# A helical minibinder against a DUF3293 domain-containing protein

The site on this DUF3293 domain-containing protein from Acetobacteraceae is crowded with arginines, with aromatic and other nonpolar side chains lying among them. A binder has to cover the nonpolar surface while accommodating long, flexible, positively charged neighbours that are costly to take out of water.

Target sequence: MTRDAAYRRTLYRSGGVVVRVGWRSASAEAWMARHGAHEAWFLGAWNPFSRRMPPRWNEAAHRRLRRDVASLPASEAEGSLGRWSEDMLLLAARTATIRRLMRRYRQAAVVHVPRQRRARLLWQARPMRSWASKTFQRMGITAG

Starting design, a 94-residue minibinder: SAILDELDAVTEEAARLPYSQYNRIERQYRVEGSITKAESEAAIDDLVDRRTDVPGRVDDAEDAIEERGLEGDPEIKAALARLYAAVGAMFTPN

Predicted structure:
Amino acid sequence: MTRDAAYRRTLYRSGGVVVRVGWRSASAEAWMARHGAHEAWFLGAWNPFSRRMPPRWNEAAHRRLRRDVASLPASEAEGSLGRWSEDMLLLAARTATIRRLMRRYRQAAVVHVPRQRRARLLWQARPMRSWASKTFQRMGITAG
Amino acid sequence: SAILDELDAVTEEAARLPYSQYNRIERQYRVEGSITKAESEAAIDDLVDRRTDVPGRVDDAEDAIEERGLEGDPEIKAALARLYAAVGAMFTPN
């Protein structure tokens, strides 16, 4: 299964908010209205470079992300597909802020929920090629 | 040059953060009992804080190299090889 297909099948939740890539979400609209936001984002800090990290490492990464965005409207969130799940945040933020966080946490994509539009993927502007280079591949680290 | 200095600085920071540091903290907590759960969480938090900054610096340095057309420069290539090796050790479980 491709990464794009996996993202499109993934269910994104935050309390009563439910989002799928490619679909509009009335619950996300309500969340944005409550926070005076024109767009929202599902962003995680787990598994940088799409490499599986130990659970307690991922927990710490999530705590750091919470600190990074403490001044923004944020709700605890989850992305899940079958038995897989990742802790995430639902955030109200500008695109520039989200792109900076994606780079900091080496996330391949985030879910963008524009007001009154279908949720979509925003891919890392840098496709992580530098970290998935031949050097990383020779050392057994894969891009995921 | 400023680019080489930055590559070396990021390499040095990454070299202080090998994956084995995470394993050592877990061993101290789970096996030795020499630190508490709270102490282990604080130590892991500190480790994650330091490691999370490295990827951005690598990206910025690579962007600067590309912008100046220095991909073929032998000193730049050697510095990048050292950097990638150090960064690899941060995320290689062993």

All structures and effects described here come from computer prediction, and none has been confirmed by experiment.

The binder meets the target through its helices 2, 3 and 4. Each mutant carries one swap in the binder and is compared with the baseline, the best design up to that point.

## Ala81Glu

Ala81Glu leaves the prediction essentially unchanged. Neither alanine nor glutamate at this helix 4 position keeps in contact with the target, so the added charge has no partner. Elsewhere, binder Tyr84 meets target Arg129, and binder Asp59 loses a backbone hydrogen bond to Arg126. The starting design remains the baseline.

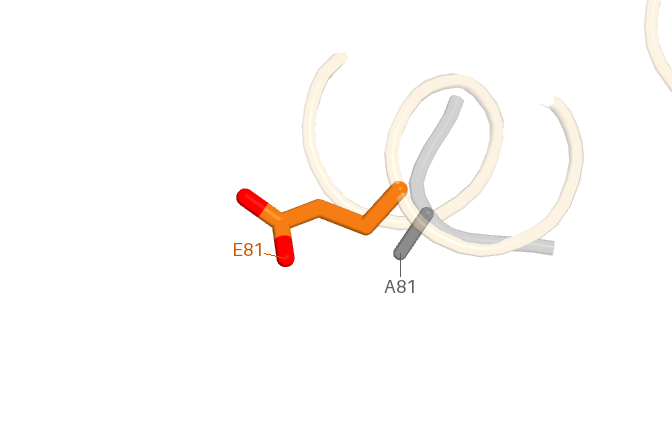
Ala81Glu, with the old binder laid onto the new pose, the old side chain gray and the new one orange; target residues, blue in the close-ups, are too distant to appear here. In every panel, a dashed line is a polar contact in that particular model; a bond that most other predictions lack is treated as absent in the text.

## Asp59Ala

Asp59Ala comes out level with the baseline. The helix 3 aspartate forms salt bridges with target Arg106 and Arg126, whereas alanine retains only the contact with Arg103. Binder Glu66 picks up a salt bridge to Arg126 and Glu62 settles against it, so neighbouring acids may be covering the loss. Asp59 stays.

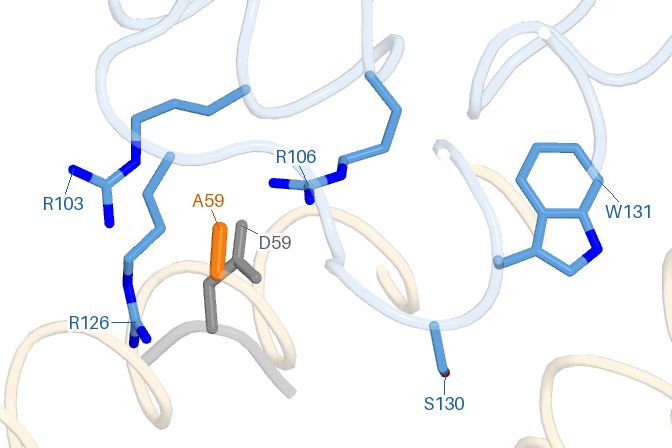
Asp59Ala with target Arg103, Arg106 and Arg126.

## Gly88Tyr

The predicted effect of Gly88Tyr is negligible. Glycine at this point on helix 4 has no lasting contact with the target, and the much larger tyrosine only grazes target Arg51. Binder Asp59 also lets go of Arg126. There seems to be room for a ring but little for it to cover, and the swap is dropped.

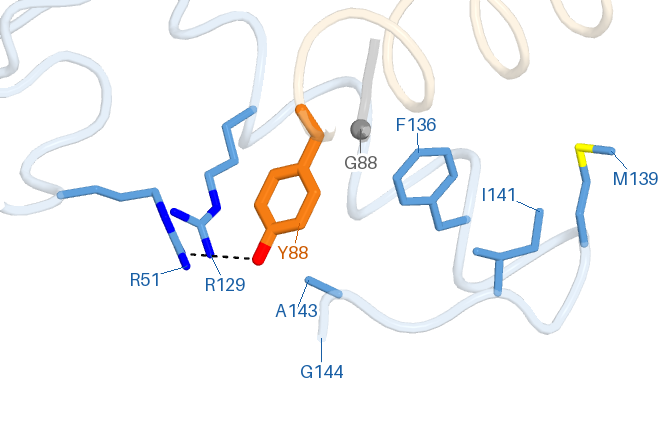
Gly88Tyr with target residues including Arg51, Arg129 and Phe136.

## Glu62Lys

Glu62Lys comes out behind in the prediction. The helix 3 glutamate pairs with target Arg126, while lysine finds no stable partner. Binder Asp59 loses its own salt bridge to that arginine, and binder Phe91 loses contact with target Met53. A positive charge beside Arg126 plausibly disturbs this end of the interface, so Glu62 is retained.

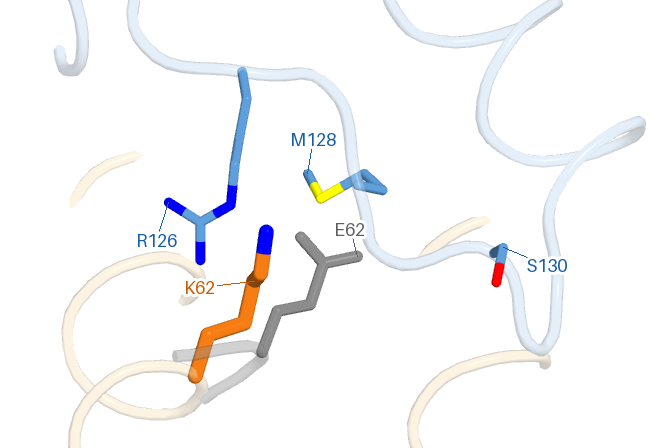
Glu62Lys with target Arg126, Met128 and Ser130.

## Glu66Lys

Glu66Lys makes no real difference to the prediction. This charge reversal sits one turn further along helix 3, where neither side chain holds on to the target. Binder Glu62 gains a salt bridge with target Arg129, and Asp59 loses its backbone hydrogen bond to Arg126. Position 66 appears peripheral in this design, and the baseline stands.

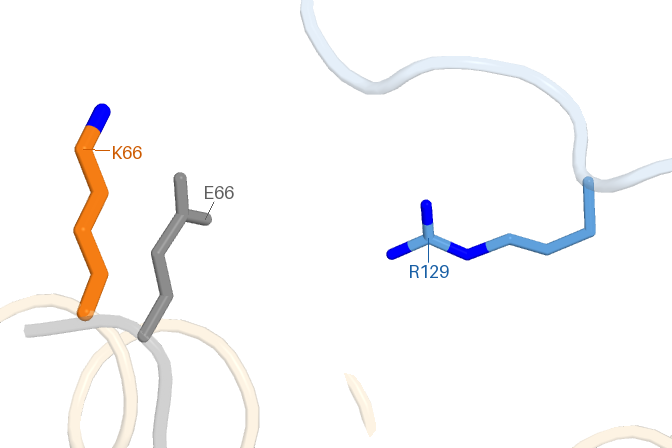
Glu66Lys with target Arg129.

## Phe91Tyr

For Phe91Tyr the predicted effect is positive. The helix 4 phenylalanine rests against Pro48, Phe49 and Met53 in a target loop. Tyrosine keeps these contacts and also reaches target Trp57. The hydroxyl extends the side chain while preserving its flat ring, and fuller coverage of the nonpolar patch is the likely benefit, since no new hydrogen bond appears. This mutant becomes the baseline.

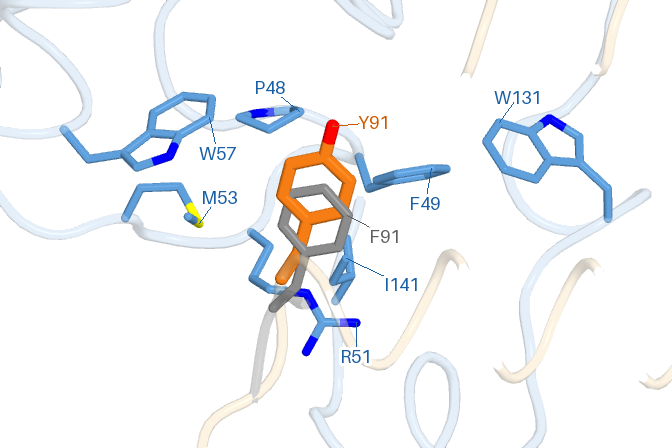
Phe91Tyr with target residues including Pro48, Phe49, Met53 and Trp57.

## Lys37Asp

Lys37Asp ties with the new baseline. On helix 3, lysine and aspartate alike only brush target Arg56, probably too lightly for their charge to matter. Binder Glu41 gains a salt bridge to target Arg63, while binder Glu26 loses its close packing with Arg56. The swap is not carried forward.

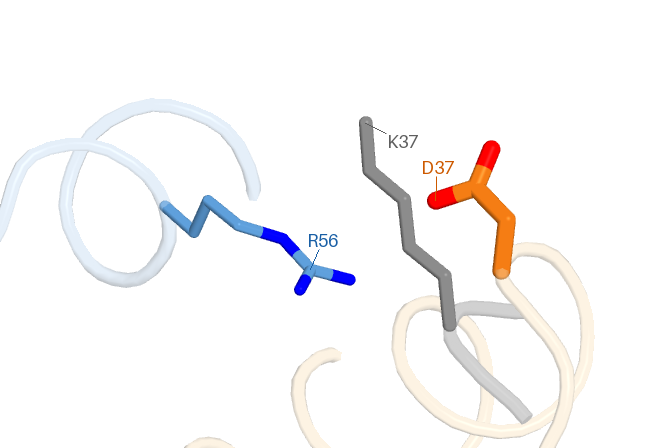
Lys37Asp with target Arg56.

## Ala81Glu with Tyr91 in place

On this background, Ala81Glu again has no appreciable predicted effect. Position 81 stays clear of the target with either side chain, and no other contacts change. Together with Lys37Asp, this suggests that an acid gains little from the target's positive charge when it has no close partner. Ala81 remains.

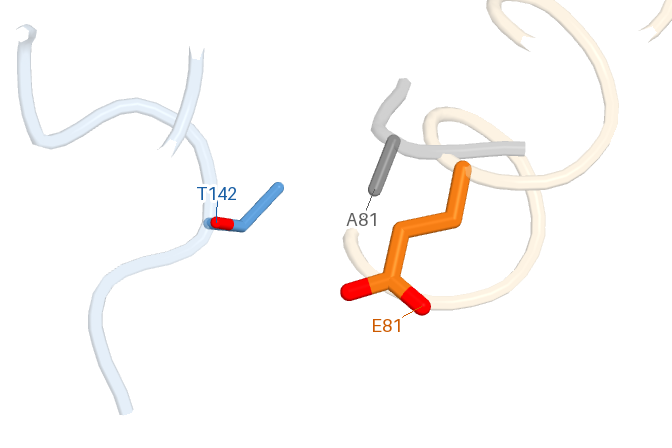
Ala81Glu with target Thr142.

## Glu62Lys with Tyr91 in place

The predicted effect of Glu62Lys is negative here too. The salt bridge to target Arg126 disappears, and lysine merely skims Ser130 and Trp131. On helix 4, binder Tyr91 loses target Trp57 and binder Tyr84 loses Ser130. The swap is rejected, though these mutants alone cannot separate the cost of removing an acid from that of adding a base.

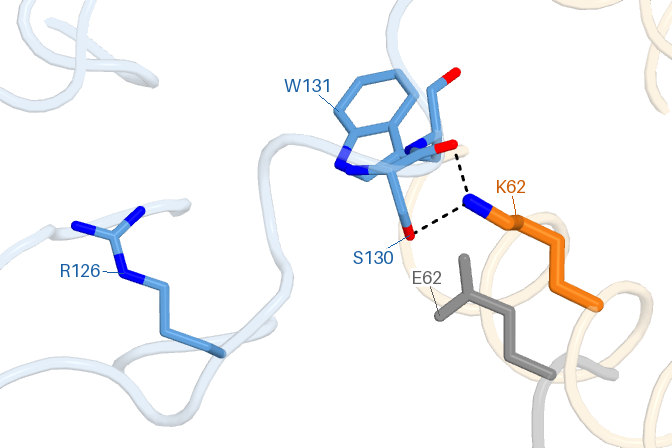
Glu62Lys with target Arg126, Ser130 and Trp131.

## Tyr19Lys

Tyr19Lys falls behind the baseline. The helix 2 tyrosine lies against target Met53 and Pro54, and lysine holds neither. Binder Tyr91 gains a backbone hydrogen bond to target Arg51 but parts from Trp57. A flexible, charged chain is probably a poor substitute for a broad ring on this nonpolar surface, and Tyr19 is kept.

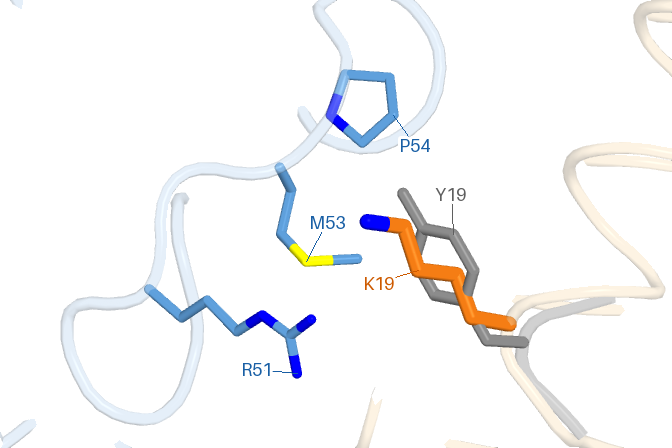
Tyr19Lys with target Arg51, Met53 and Pro54.

## Gly88Glu

With Gly88Glu the prediction holds steady. Glycine in this baseline just grazes target Ser133, whereas glutamate lies along target Arg51 and forms a salt bridge with it. Binder Val87 also meets target Phe49, and binder Tyr22 meets Arg56. The added contacts do not explain the flat result, although an exposed ion pair often barely repays the water it displaces. Gly88 stays.

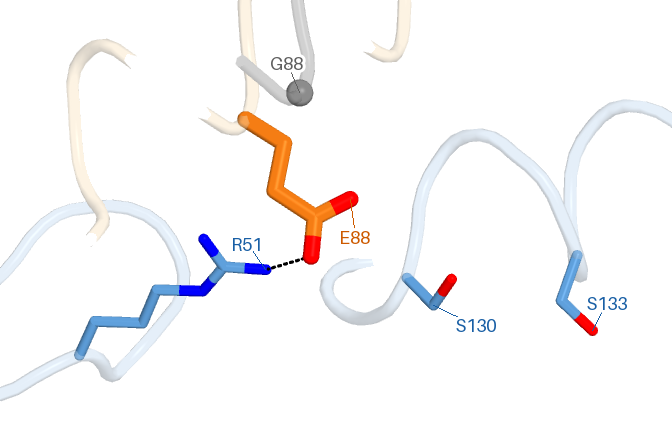
Gly88Glu with target Arg51, Ser130 and Ser133.

## Glu62Gln

Glu62Gln comes out even in the prediction and is not adopted. Glutamine has nearly the shape of glutamate and still rests against target Arg126, but cannot form the salt bridge. That bridge therefore looks dispensable in this baseline. The lysine mutants more likely suffer from bringing positive charge into an arginine-rich region.

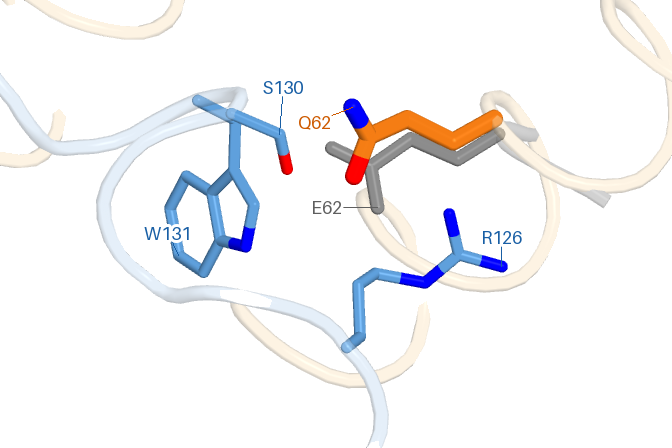
Glu62Gln with target Arg126, Ser130 and Trp131.

## Tyr19Arg

Tyr19Arg has a negative predicted effect. Arginine preserves the contact with target Pro54 but gives up Met53. Binder Tyr91 again loses target Trp57, and binder Glu62 loses its salt bridge to Arg126. Both basic replacements uncover Met53 and add positive charge, and either change could account for the result. The baseline keeps its tyrosine.

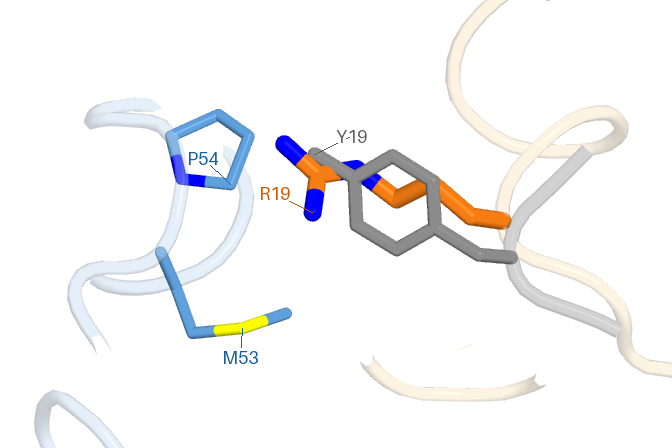
Tyr19Arg with target Met53 and Pro54.

## Tyr22Ile

Tyr22Ile comes out far behind in the prediction and is discarded. At this helix 2 position, isoleucine touches the same target residues as tyrosine, Pro54 and Trp57. Elsewhere, binder Tyr29 loses target Arg56 and binder Tyr84 loses Ser130. The contacts do not account for so large a drop. One possibility is that a short, branched side chain cannot match the way a flat ring fits against proline and tryptophan.

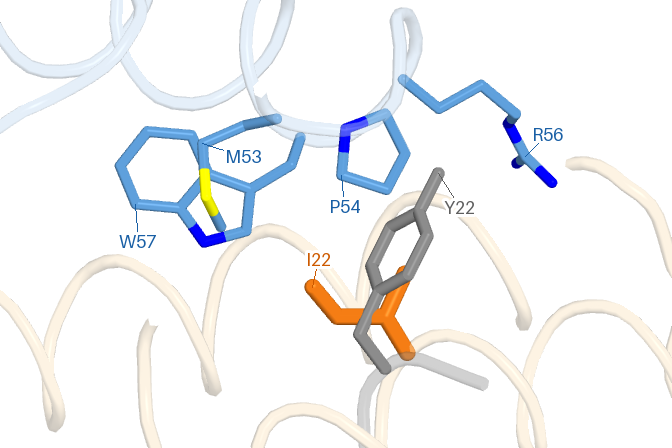
Tyr22Ile with target Met53, Pro54, Arg56 and Trp57.

## Glu26Asp

Glu26Asp trails the baseline in the prediction. The helix 2 glutamate both lies along target Arg56 and forms a salt bridge with it. Aspartate, one carbon shorter, keeps the bridge but loses the packing, and binder Tyr91 slips off target Trp57. Since the charge is unchanged, reach may be what matters, along with aspartate's weaker preference for helices. Glu26 is retained.

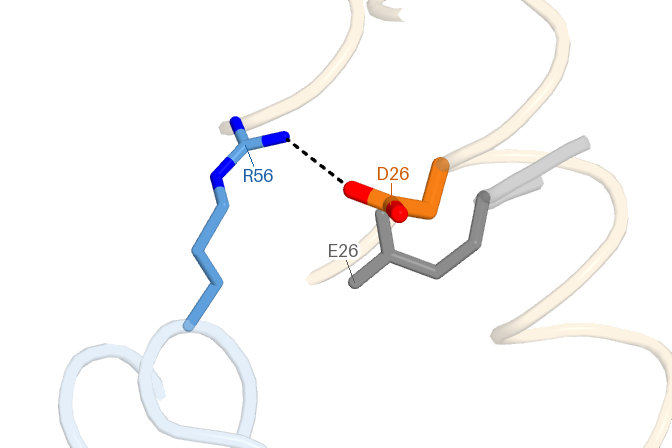
Glu26Asp with target Arg56.

## Val48Pro

The predicted effect of Val48Pro is strongly negative. Valine in the middle of helix 3 nestles against target Trp57, Ala60 and Ala61. The mutant cannot be placed reliably on the target, so its contacts are unknown. Proline lacks the backbone NH needed for helical hydrogen bonding and probably distorts the helix that supplies much of the interface. Val48 stays.

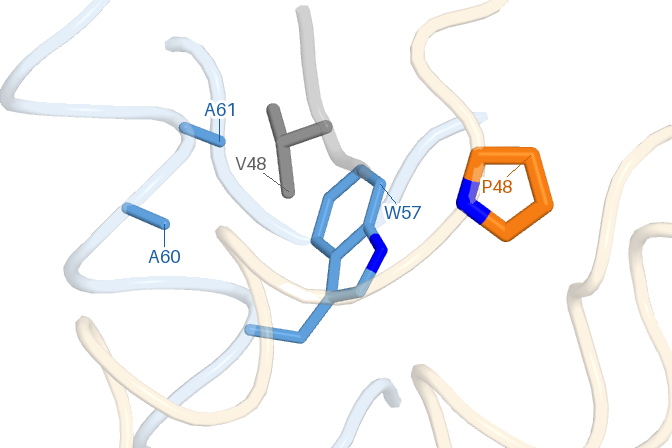
Val48Pro, with the mutant laid onto the earlier design's pose, beside target Trp57, Ala60 and Ala61.

## Pro55Met

Pro55Met comes out far ahead in the prediction. In the baseline, this helix 3 proline touches target Arg104 and Arg106, with a backbone hydrogen bond to the latter. Methionine gives up that bond and the Arg104 contact, stays against Arg106 and reaches target Phe49. Further along the helix, binder Asp59 gains a backbone hydrogen bond to target Arg103, and Glu62 and Asp63 gain salt bridges to it.

The long nonpolar side chain plausibly suits the Phe49 ring, while removing proline may let the helix present its acids better. This mutant cannot distinguish the two explanations. It becomes the baseline.

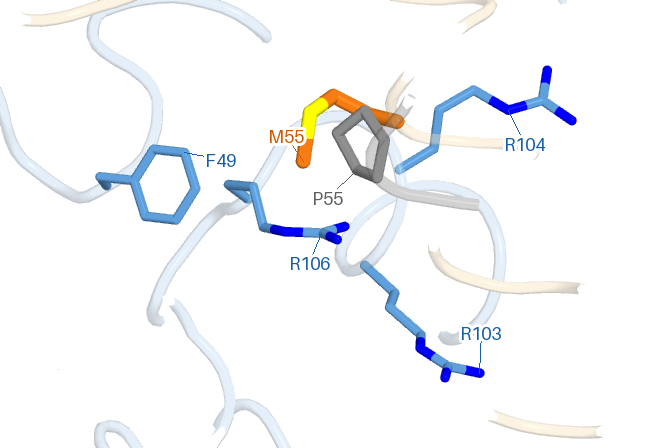
Pro55Met with target Phe49, Arg103, Arg104 and Arg106.

## The final design

The best design overall is Phe91Tyr + Pro55Met. It comes out far ahead of the starting design in the prediction, and its interface is modelled with confidence.

Final sequence: SAILDELDAVTEEAARLPYSQYNRIERQYRVEGSITKAESEAAIDDLVDRRTDVMGRVDDAEDAIEERGLEGDPEIKAALARLYAAVGAMYTPN

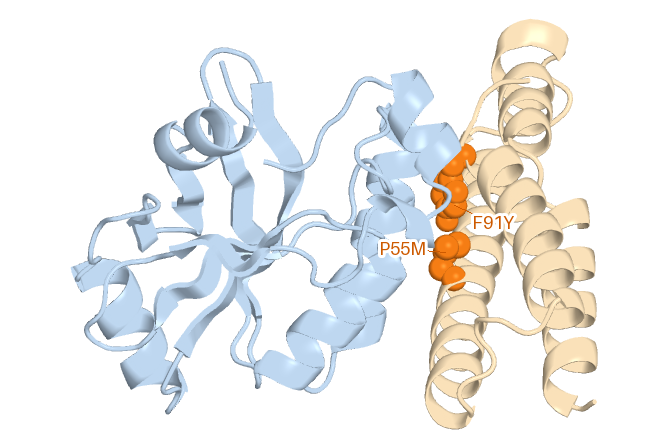
The whole final complex, with the target pale blue, the binder pale orange and the Phe91Tyr + Pro55Met side chains as orange spheres.

## What this target wants from a binder

The predictions favor thorough coverage of the nonpolar patch formed by target Pro48, Phe49, Met53, Pro54 and Trp57. Tyrosines at binder positions 19, 22 and 91 provide it, together with methionine at 55 against Phe49 and valine at 48 against Trp57 and the neighbouring alanines.

Around that patch, the modelled interface pairs acids with arginines. Binder Glu26 meets target Arg56, where the longer glutamate is preferred to aspartate. Binder Asp45, Asp49 and Asp53 face target Arg63, Arg64 and Arg67, although no mutant tests them. Binder Asp59, Glu62, Asp63 and Glu66 share target Arg103, Arg106 and Arg126. Before Met55 is introduced, the charge at 59, 62 or 66 can be removed singly at no evident cost, and extra acids at 37, 81 or 88 bring no predicted gain.

The predictions argue against basic residues at binder positions 19 and 62, against trading the ring at 22 for isoleucine, and against proline at 48 or 55 in helix 3.